Mutating a minibinder against 5-formyltetrahydrofolate cyclo-ligase

The target, 5-formyltetrahydrofolate cyclo-ligase from an Actinomycetota bacterium: MSESKREGHDGKISRMTNTSANERKAQLRKTMRAGRESEFGCGEAHSRGLIEIVARNGFSIISGYEEFDNEPSLAGLRQWCSENGVEVLLPKMVSETELIWLGAKGQTEFSTVELVIMPALAAGRDGSRLGRGKGYFDRAVAGNRAARVVVVHDSELFESVPTEEFDQFASAVVTCGETIHCDGRLN

The starting binder, 63 residues long: MTPEERDARNRAYAATLEEFLEEDFPPEEQEELRRLIEALRSGSVEDWGEYFMRVLDRAVANR

Computed backbone of the complex, before any changes:
């Protein structure tokens, strides 16, 4: 934000950049949610891109999400993982701020996860992502060494999206039409 | 995505963006927002993301 708006006078003190980023995120979330009702699946294209990442990197334990509100389907990925001995952990909310992770045999430590597949309302080619605003995945991956992949529809991909200091960037973005490798961590 | 699905999505974007026209933006930023809304409604949506992010950045920067 412009520091020229910072004033020492009577109520003309401009707001810090963090406030501006929150407003941009809120506006973008509102817009992306409105468009998402019209998104329809692209068959198995998201799963094909994700399967390619999992297979090329030899991952054995990954985490996913349960599709909500027209989020890209992971059904093909889950089926492939089951057939190929890859464990998929799914989140379960136990409070407004906390998740636990459930695998085939119940609650499993998130620290065992090698790849985190994250939903988002929008993503950037630079690996930035805009979540629904609750921060569940950002908190779960903070301090974790797992690689991160975000999944969005084609219309939800931008050059970058607004981020804040502690937002966790993805190593790859998967859309129906392409896989974008953001930082070279994944094969 | 079918052309019909894309058009429905773009109409939803346009309707939401119209709400932002009620904000107190400089005239040139309001004009850019109107161009984006028109592009979304007319099916001329190449580079709409660039326009969208630019308008959004300017609107926030002026607050």
């Amino acid at each position: 934000m412009s520091e020229s708006k910072r004033e020492g006078h009577d109520g003309k003190i401009s707001r810090m950049t963090n406030t501006s980023a929150n407003e941009r995120k809120a506006q973008l979330r509102k817009t992306m949610r409105a468009g998402r009702e019209s998104e329809f699946g692209c068959g198995e294209a998201h799963s094909r891109g994700l399967i390619e990442i999992v297979a090329r990197n030899g991952f054995s334990i990954i985490s996913g999400y349960e599709e909500f509100d027209n989020e890209p389907s992971l059904a093909g990925l889950r089926q492939w993982c089951s057939e190929n001995g890859v464990e998929v952990l799914l989140p379960k909310m136990v409070s407004e701020t906390e998740l636990i992770w459930l695998g085939a045999k119940g609650q499993t430590e998130f620290s065992t996860v090698e790849l985190v597949i994250m939903p988002a309302l929008a993503a950037g080619r630079d690996g930035s992502r805009l979540g629904r605003g609750k921060g569940y995945f950002d908190r779960a991956v903070a301090g974790n060494r797992a690689a991160r992949v975000v999944v969005v529809h084609d219309s939800e991909l931008f050059e970058s999206v607004p981020t804040e200091e502690f937002d966790q960037f993805a190593s790859a973005v998967v859309t129906c039409g392409e896989t974008i490798h953001c930082d070279g961590r994944l094969n | 995505m079918t052309p019909e699905e894309r058009d429905a999505r773009n109409r939803a974007y346009a309707a939401t963006l119209e709400e932002f026209l009620e904000e107190d933006f400089p005239p040139e930023e309001q004009e850019e927002l109107r161009r984006l809304i028109e592009a979304l409604r007319s099916g001329s949506v190449e580079d709409w993301g660039e326009y969208f992010m630019r308008v959004l950045d300017r609107a926030v920067a002026n607050r």

The binder's first and third helices lie against a target helix that offers nonpolar surface at Leu28, Thr31 and Met32 and positive charges at Arg24 and Lys30. A target loop bearing Ser155, Phe158 and Pro162 adjoins it. All structures and binding effects here are model predictions, and experiments might show otherwise.

The first variant has leucine in place of Glu19, threonine in place of Phe52 and phenylalanine in place of Leu56. Glu19, on the first helix, forms a salt bridge with target Lys30, while the other two, on the third, share target Leu28. According to the prediction, these mutations make the binder worse at holding the target. No reliable pose emerges, though losing a charge pair and an aromatic ring could plausibly contribute.

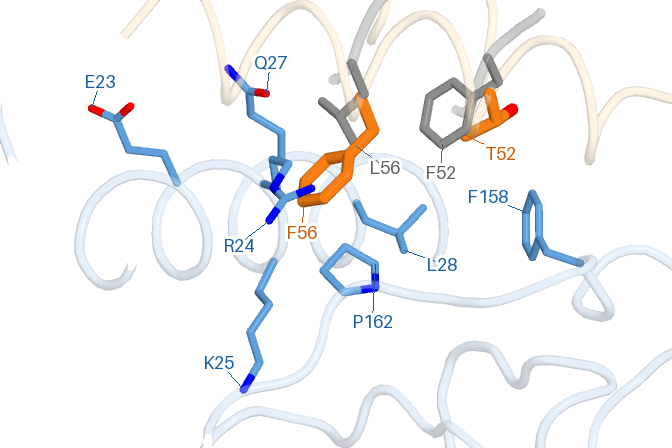
Phenylalanine in place of Leu56 and threonine in place of Phe52, overlaid on the parent pose, with old side chains gray, new ones orange and target residues, including Arg24, Leu28 and Phe158, blue. The close-ups each come from a single predicted structure, whose polar contacts are dashed; the text follows the consensus of the predictions, so the two can differ.

Next come leucine in place of Phe20, aspartate in place of Gly49 and phenylalanine in place of Leu56. Phe20 and Leu56 both touch target Gln27, and Gly49 grazes target Phe158. With these mutations, the binder is predicted to underperform the parent sequence. Its placement is uncertain, but a carboxylate may be unwelcome beside that target ring.

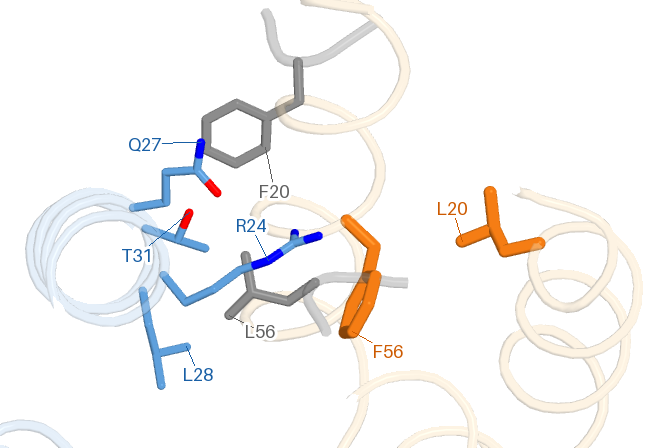
Phenylalanine in place of Leu56 and leucine in place of Phe20, near target Arg24, Gln27, Leu28 and Thr31.

Another variant has glutamate in place of Thr16, aspartate in place of Glu19 and tyrosine in place of Phe20. Together the old residues cover target Gln27, Lys30 and Thr31. Computed affinity sinks below that of the parent sequence. Without a dependable pose, the contacts offer no explanation.

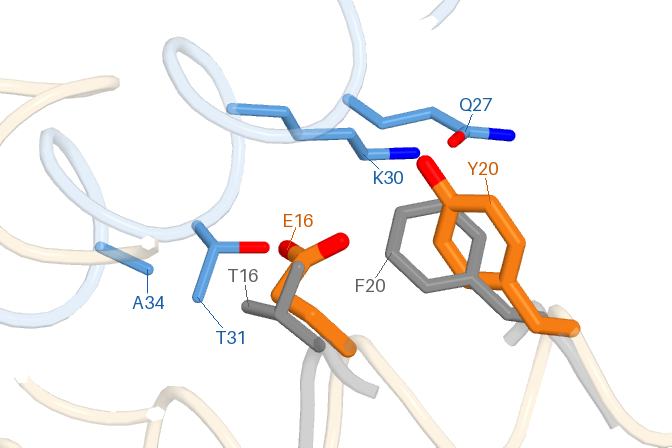
Glutamate in place of Thr16 and tyrosine in place of Phe20, overlaid on the parent pose near target Gln27, Lys30 and Thr31.

Tyrosine in place of Phe20 now joins methionine in place of Gly49 and glutamate in place of Val60. Phe20 meets target Gln27, Gly49 hardly reaches target Phe158, and Val60 rests on target Ser20, Glu23 and Arg24. The modelled interaction gains greatly in strength, and this variant becomes the parent sequence. In a shifted pose, Met49 lies against target Leu28, Phe158, Val161 and Pro162. Tyr20 hydrogen-bonds to the backbone of target Gln27, and Glu60 only brushes target Lys25. Covering a hydrophobic patch that glycine leaves open is a likely benefit, although no mutation is tested alone.

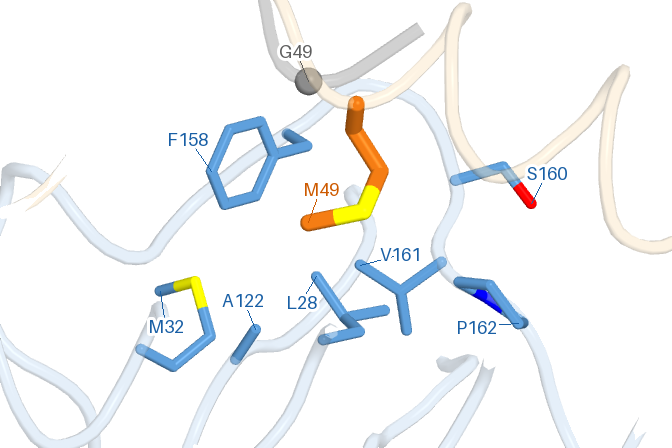
Methionine in place of Gly49, with the old binder overlaid on the new pose, near target Leu28, Phe158, Val161 and Pro162.

The next mutation is tryptophan in place of Tyr13, a first-helix residue lying on target Thr31 and Gly35. The predicted effect is a tighter hold, and the mutation is carried forward. The binder shifts, and Trp13 keeps both contacts while adding target Met32 and a hydrogen bond to the backbone of target Ser155. The larger ring probably helps by spanning the target's helix and loop.

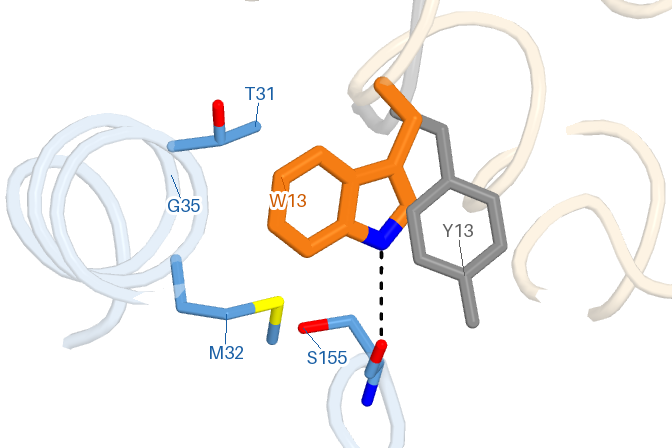
Tryptophan in place of Tyr13, with the old binder overlaid on the new pose, near target Thr31, Met32, Gly35 and Ser155.

Leucine in place of Arg9 is combined with serine in place of both Asp47 and Phe52. Arg9 pairs with target Asp154, Asp47 contacts target Phe158 and Glu159, and Phe52 covers target Leu28 and Thr31. So mutated, the binder is expected to fall far short of the parent sequence. No trustworthy pose results; the loss of both a salt bridge and nonpolar bulk may be responsible.

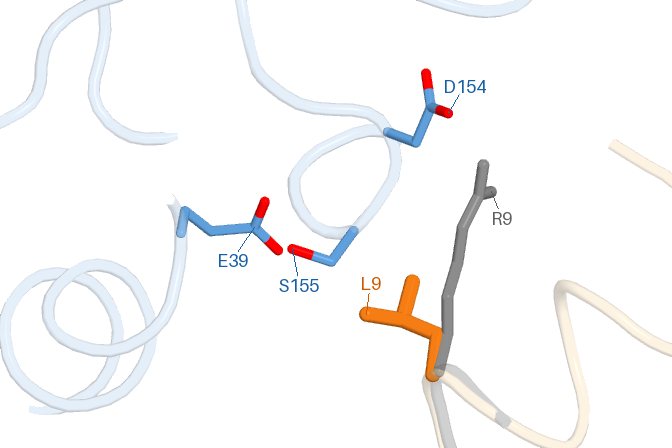
Leucine in place of Arg9, overlaid on the parent pose near target Glu39, Asp154 and Ser155.

Alanine in place of Thr16 trims a first-helix side chain that touches target Ala34. Predicted affinity drops below that of the parent sequence. Ala16 meets target Thr31, and its backbone hydrogen-bonds to target Gln27. However, the binder moves, parting Arg9 from target Asp154 and breaking the bond from Trp13 to target Ser155. The cost may lie in this rearrangement more than in alanine itself.

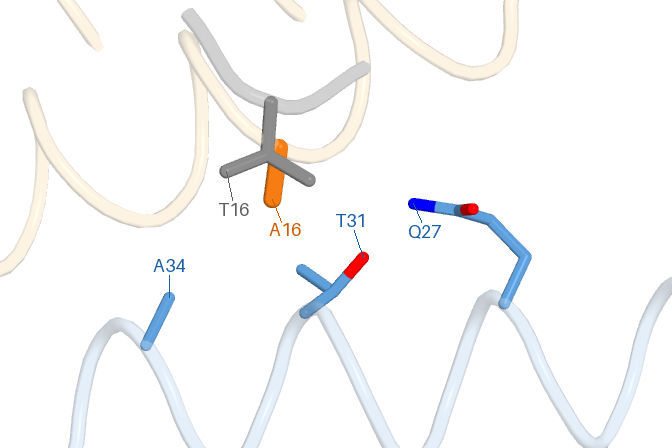
Alanine in place of Thr16, with the old binder overlaid on the new pose, near target Gln27, Thr31 and Ala34.

The third helix next receives histidine in place of Asp47, serine in place of Phe52 and glutamine in place of Glu60. The two acids sit near like charges, target Glu159 and Glu23 respectively, and Phe52 lies on target Leu28 and Thr31. The computed interaction is much weaker than that of the parent sequence. The pose is unresolved, but any relief of repulsion seems outweighed, perhaps by removal of the ring.

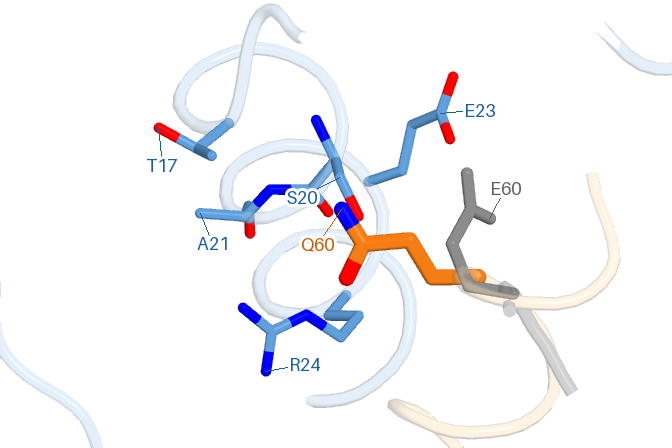
Glutamine in place of Glu60, overlaid on the parent pose near target Ser20, Glu23 and Arg24.

The following variant has lysine in place of Arg9, threonine in place of Asp47 and glutamine in place of Leu56. Arg9 and Asp47 hydrogen-bond to the target backbone at Asp154 and Glu159 respectively, while Leu56 leans on target Arg24 and Gln27. The predicted effect is a far looser hold. No pose is convincing. Lysine keeps the charge but may not reproduce arginine's hydrogen bonds, and glutamine may be too polar to stand in for leucine.

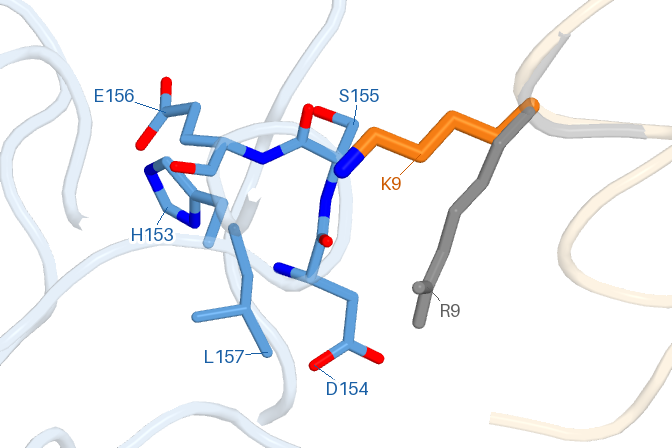
Lysine in place of Arg9, overlaid on the parent pose near target Asp154, Ser155 and Glu156.

Next are glutamine in place of Glu5, alanine in place of Thr16 and phenylalanine in place of Trp48. Glu5 has no lasting target contact, Thr16 touches target Ala34, and Trp48 sits on target Leu28, Met32 and Phe158. According to the prediction, the binder now holds the target better, and all three mutations enter the parent sequence. The pose shifts, and Gln5 hydrogen-bonds to the backbone of target Ser38 and Phe40. Phe48 keeps the old ring's partners and joins Ala16 on target Thr31. Since Ala16 alone is unfavorable, the gain presumably depends on one or both of its companions.

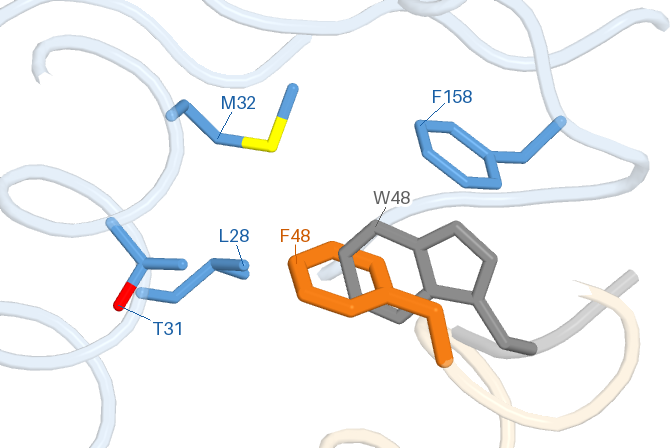
Phenylalanine in place of Trp48, near target Leu28, Thr31, Met32 and Phe158.

Glutamate in place of Met1 comes with threonine in place of Leu33 and glutamine in place of Phe52. Met1 rests on target Ser38 and Glu39, second-helix Leu33 skims target Gln27, and Phe52 contacts target Gln27 and Leu28. With these mutations, the modelled binder greatly underperforms the parent sequence. Gln52 still reaches target Leu28, but the binder shifts, Glu1 lands near target Glu159, and Gln5 loses its hydrogen bonds. Repulsion and poorer packing may both contribute.

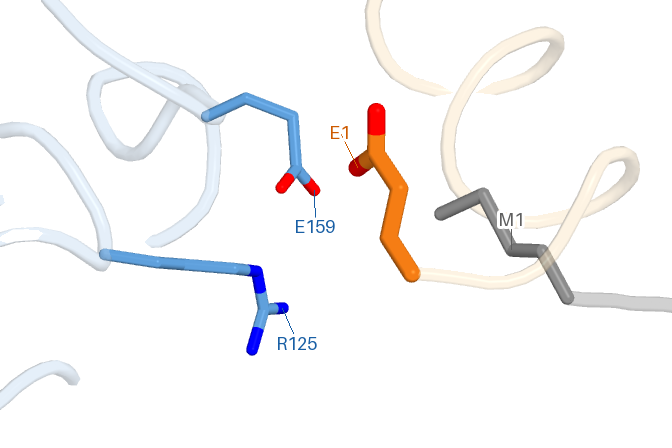
Glutamate in place of Met1, with the old binder overlaid on the new pose, near target Arg125 and Glu159.

Another variant has phenylalanine in place of Tyr20, glycine in place of Glu29 and tryptophan in place of Phe48. Tyr20 touches target Gln27, Glu29 forms a salt bridge with target Arg24, and Phe48 covers the patch around target Met32. Predicted affinity stays about level, so the parent sequence is retained. Both new rings keep their predecessors' partners, suggesting some freedom in the choice of aromatic. The lost salt bridge is apparently dispensable or offset in the shifted pose.

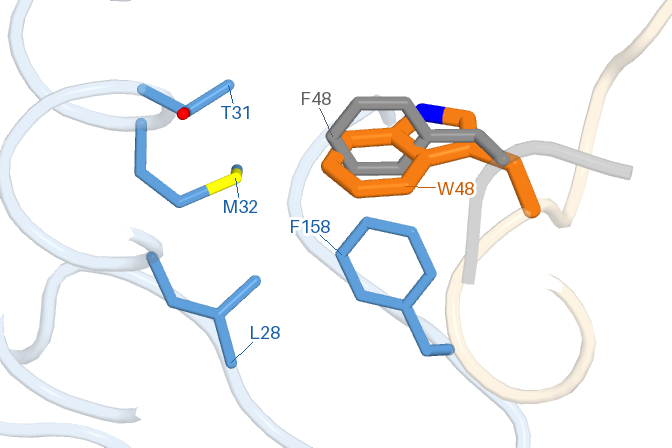
Tryptophan in place of Phe48, with the old binder overlaid on the new pose, near target Leu28, Thr31, Met32 and Phe158.

Glutamate in place of Arg11 reverses a first-helix charge that has no persistent target partner. The modelled interaction loses strength against the parent sequence. Glu11 finds no partner either, yet the pose moves and Gln5 loses its hydrogen bonds. Direct contacts do not explain why.

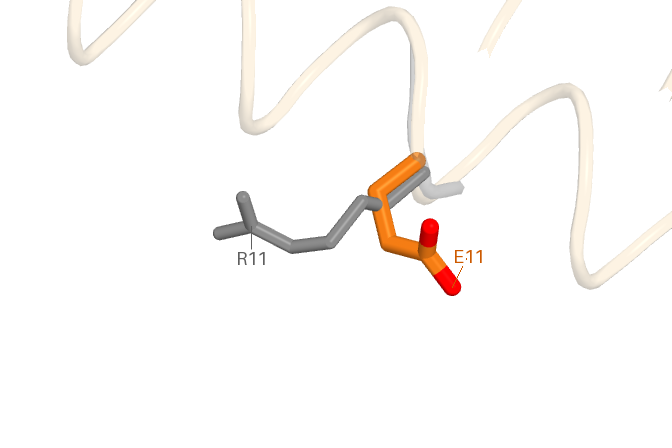
Glutamate in place of Arg11, with no target residue near enough to draw.

Threonine in place of Gln5 is tried with tyrosine in place of Phe52 and leucine in place of Asn62. Gln5 bonds to target Ser38 and Phe40, Phe52 meets target Gln27 and Leu28, and Asn62 grazes target Thr17. The computed effect is a much looser hold. Tyr52 contacts target Arg24 and Leu28, and Leu62 settles on target Thr17, but Thr5 scarcely reaches target Ser38. Threonine is probably too short for glutamine's bonds, and tyrosine's hydroxyl may suit the nonpolar surface poorly.

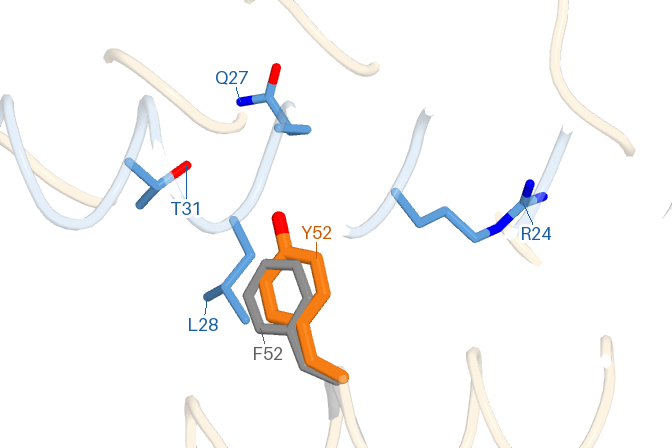
Tyrosine in place of Phe52, near target Arg24, Gln27, Leu28 and Thr31.

Tryptophan in place of Tyr20 accompanies arginine in place of Glu31 and leucine in place of Met49. Tyr20 touches target Gln27, Glu31 has no regular target contact, and Met49 spans target Leu28, Phe158, Val161 and Pro162. The prediction makes this binder worse at holding the target. Trp20 and Leu49 keep the same partners, and Arg31 stays unengaged. The shifted pose separates binder Phe25 and Glu29 from target Arg24, which may matter, though the cause is unclear.

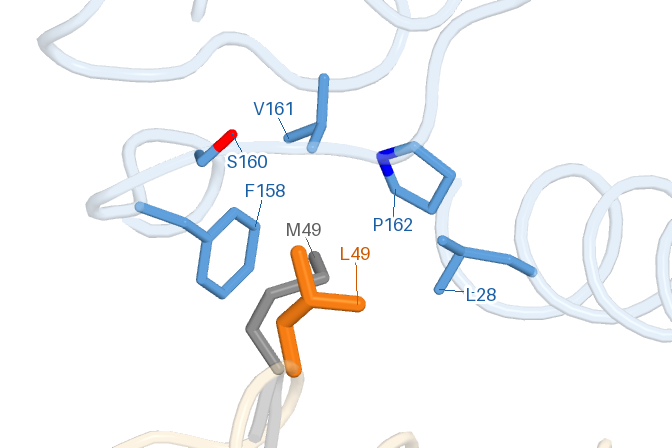
Leucine in place of Met49, near target Leu28, Phe158, Val161 and Pro162.

The best design overall carries Gln5, Trp13, Ala16, Tyr20, Phe48, Met49 and Glu60, and is predicted to bind far better than the starting binder.

Its sequence: MTPEQRDARNRAWAAALEEYLEEDFPPEEQEELRRLIEALRSGSVEDFMEYFMRVLDRAEANR

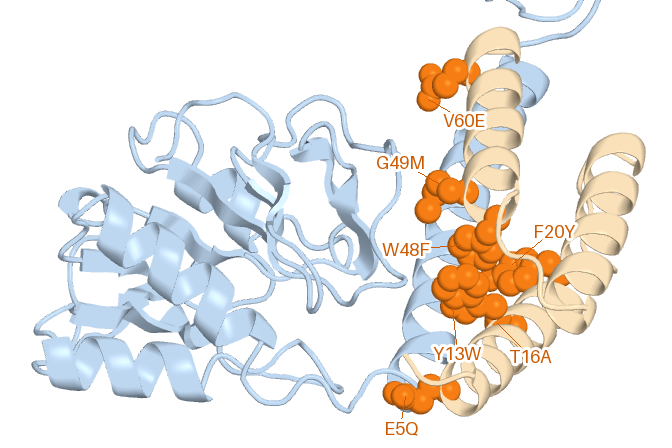
The whole final complex, with the target pale blue, the binder pale orange and side chains that differ from the start as orange spheres.

The predictions favor a hydrophobic third-helix face, with binder Phe48, Met49 and Phe52 gathered around target Leu28, and binder Met53 and Leu56 reaching target Pro162. On the first helix they favor tryptophan at position 13, the only gain shown by a lone mutation. They also appear to favor an aromatic ring at 20 against target Gln27, and long hydrogen-bonding side chains, glutamine at 5 and arginine at 9, for the target's loops.

The predictions argue against replacing binder Phe52, particularly with small or polar residues, and against disturbing Arg9 or Leu56, although that evidence comes entirely from combined mutations. They also disfavor glutamate at binder position 11, even though it makes no lasting contact with the target.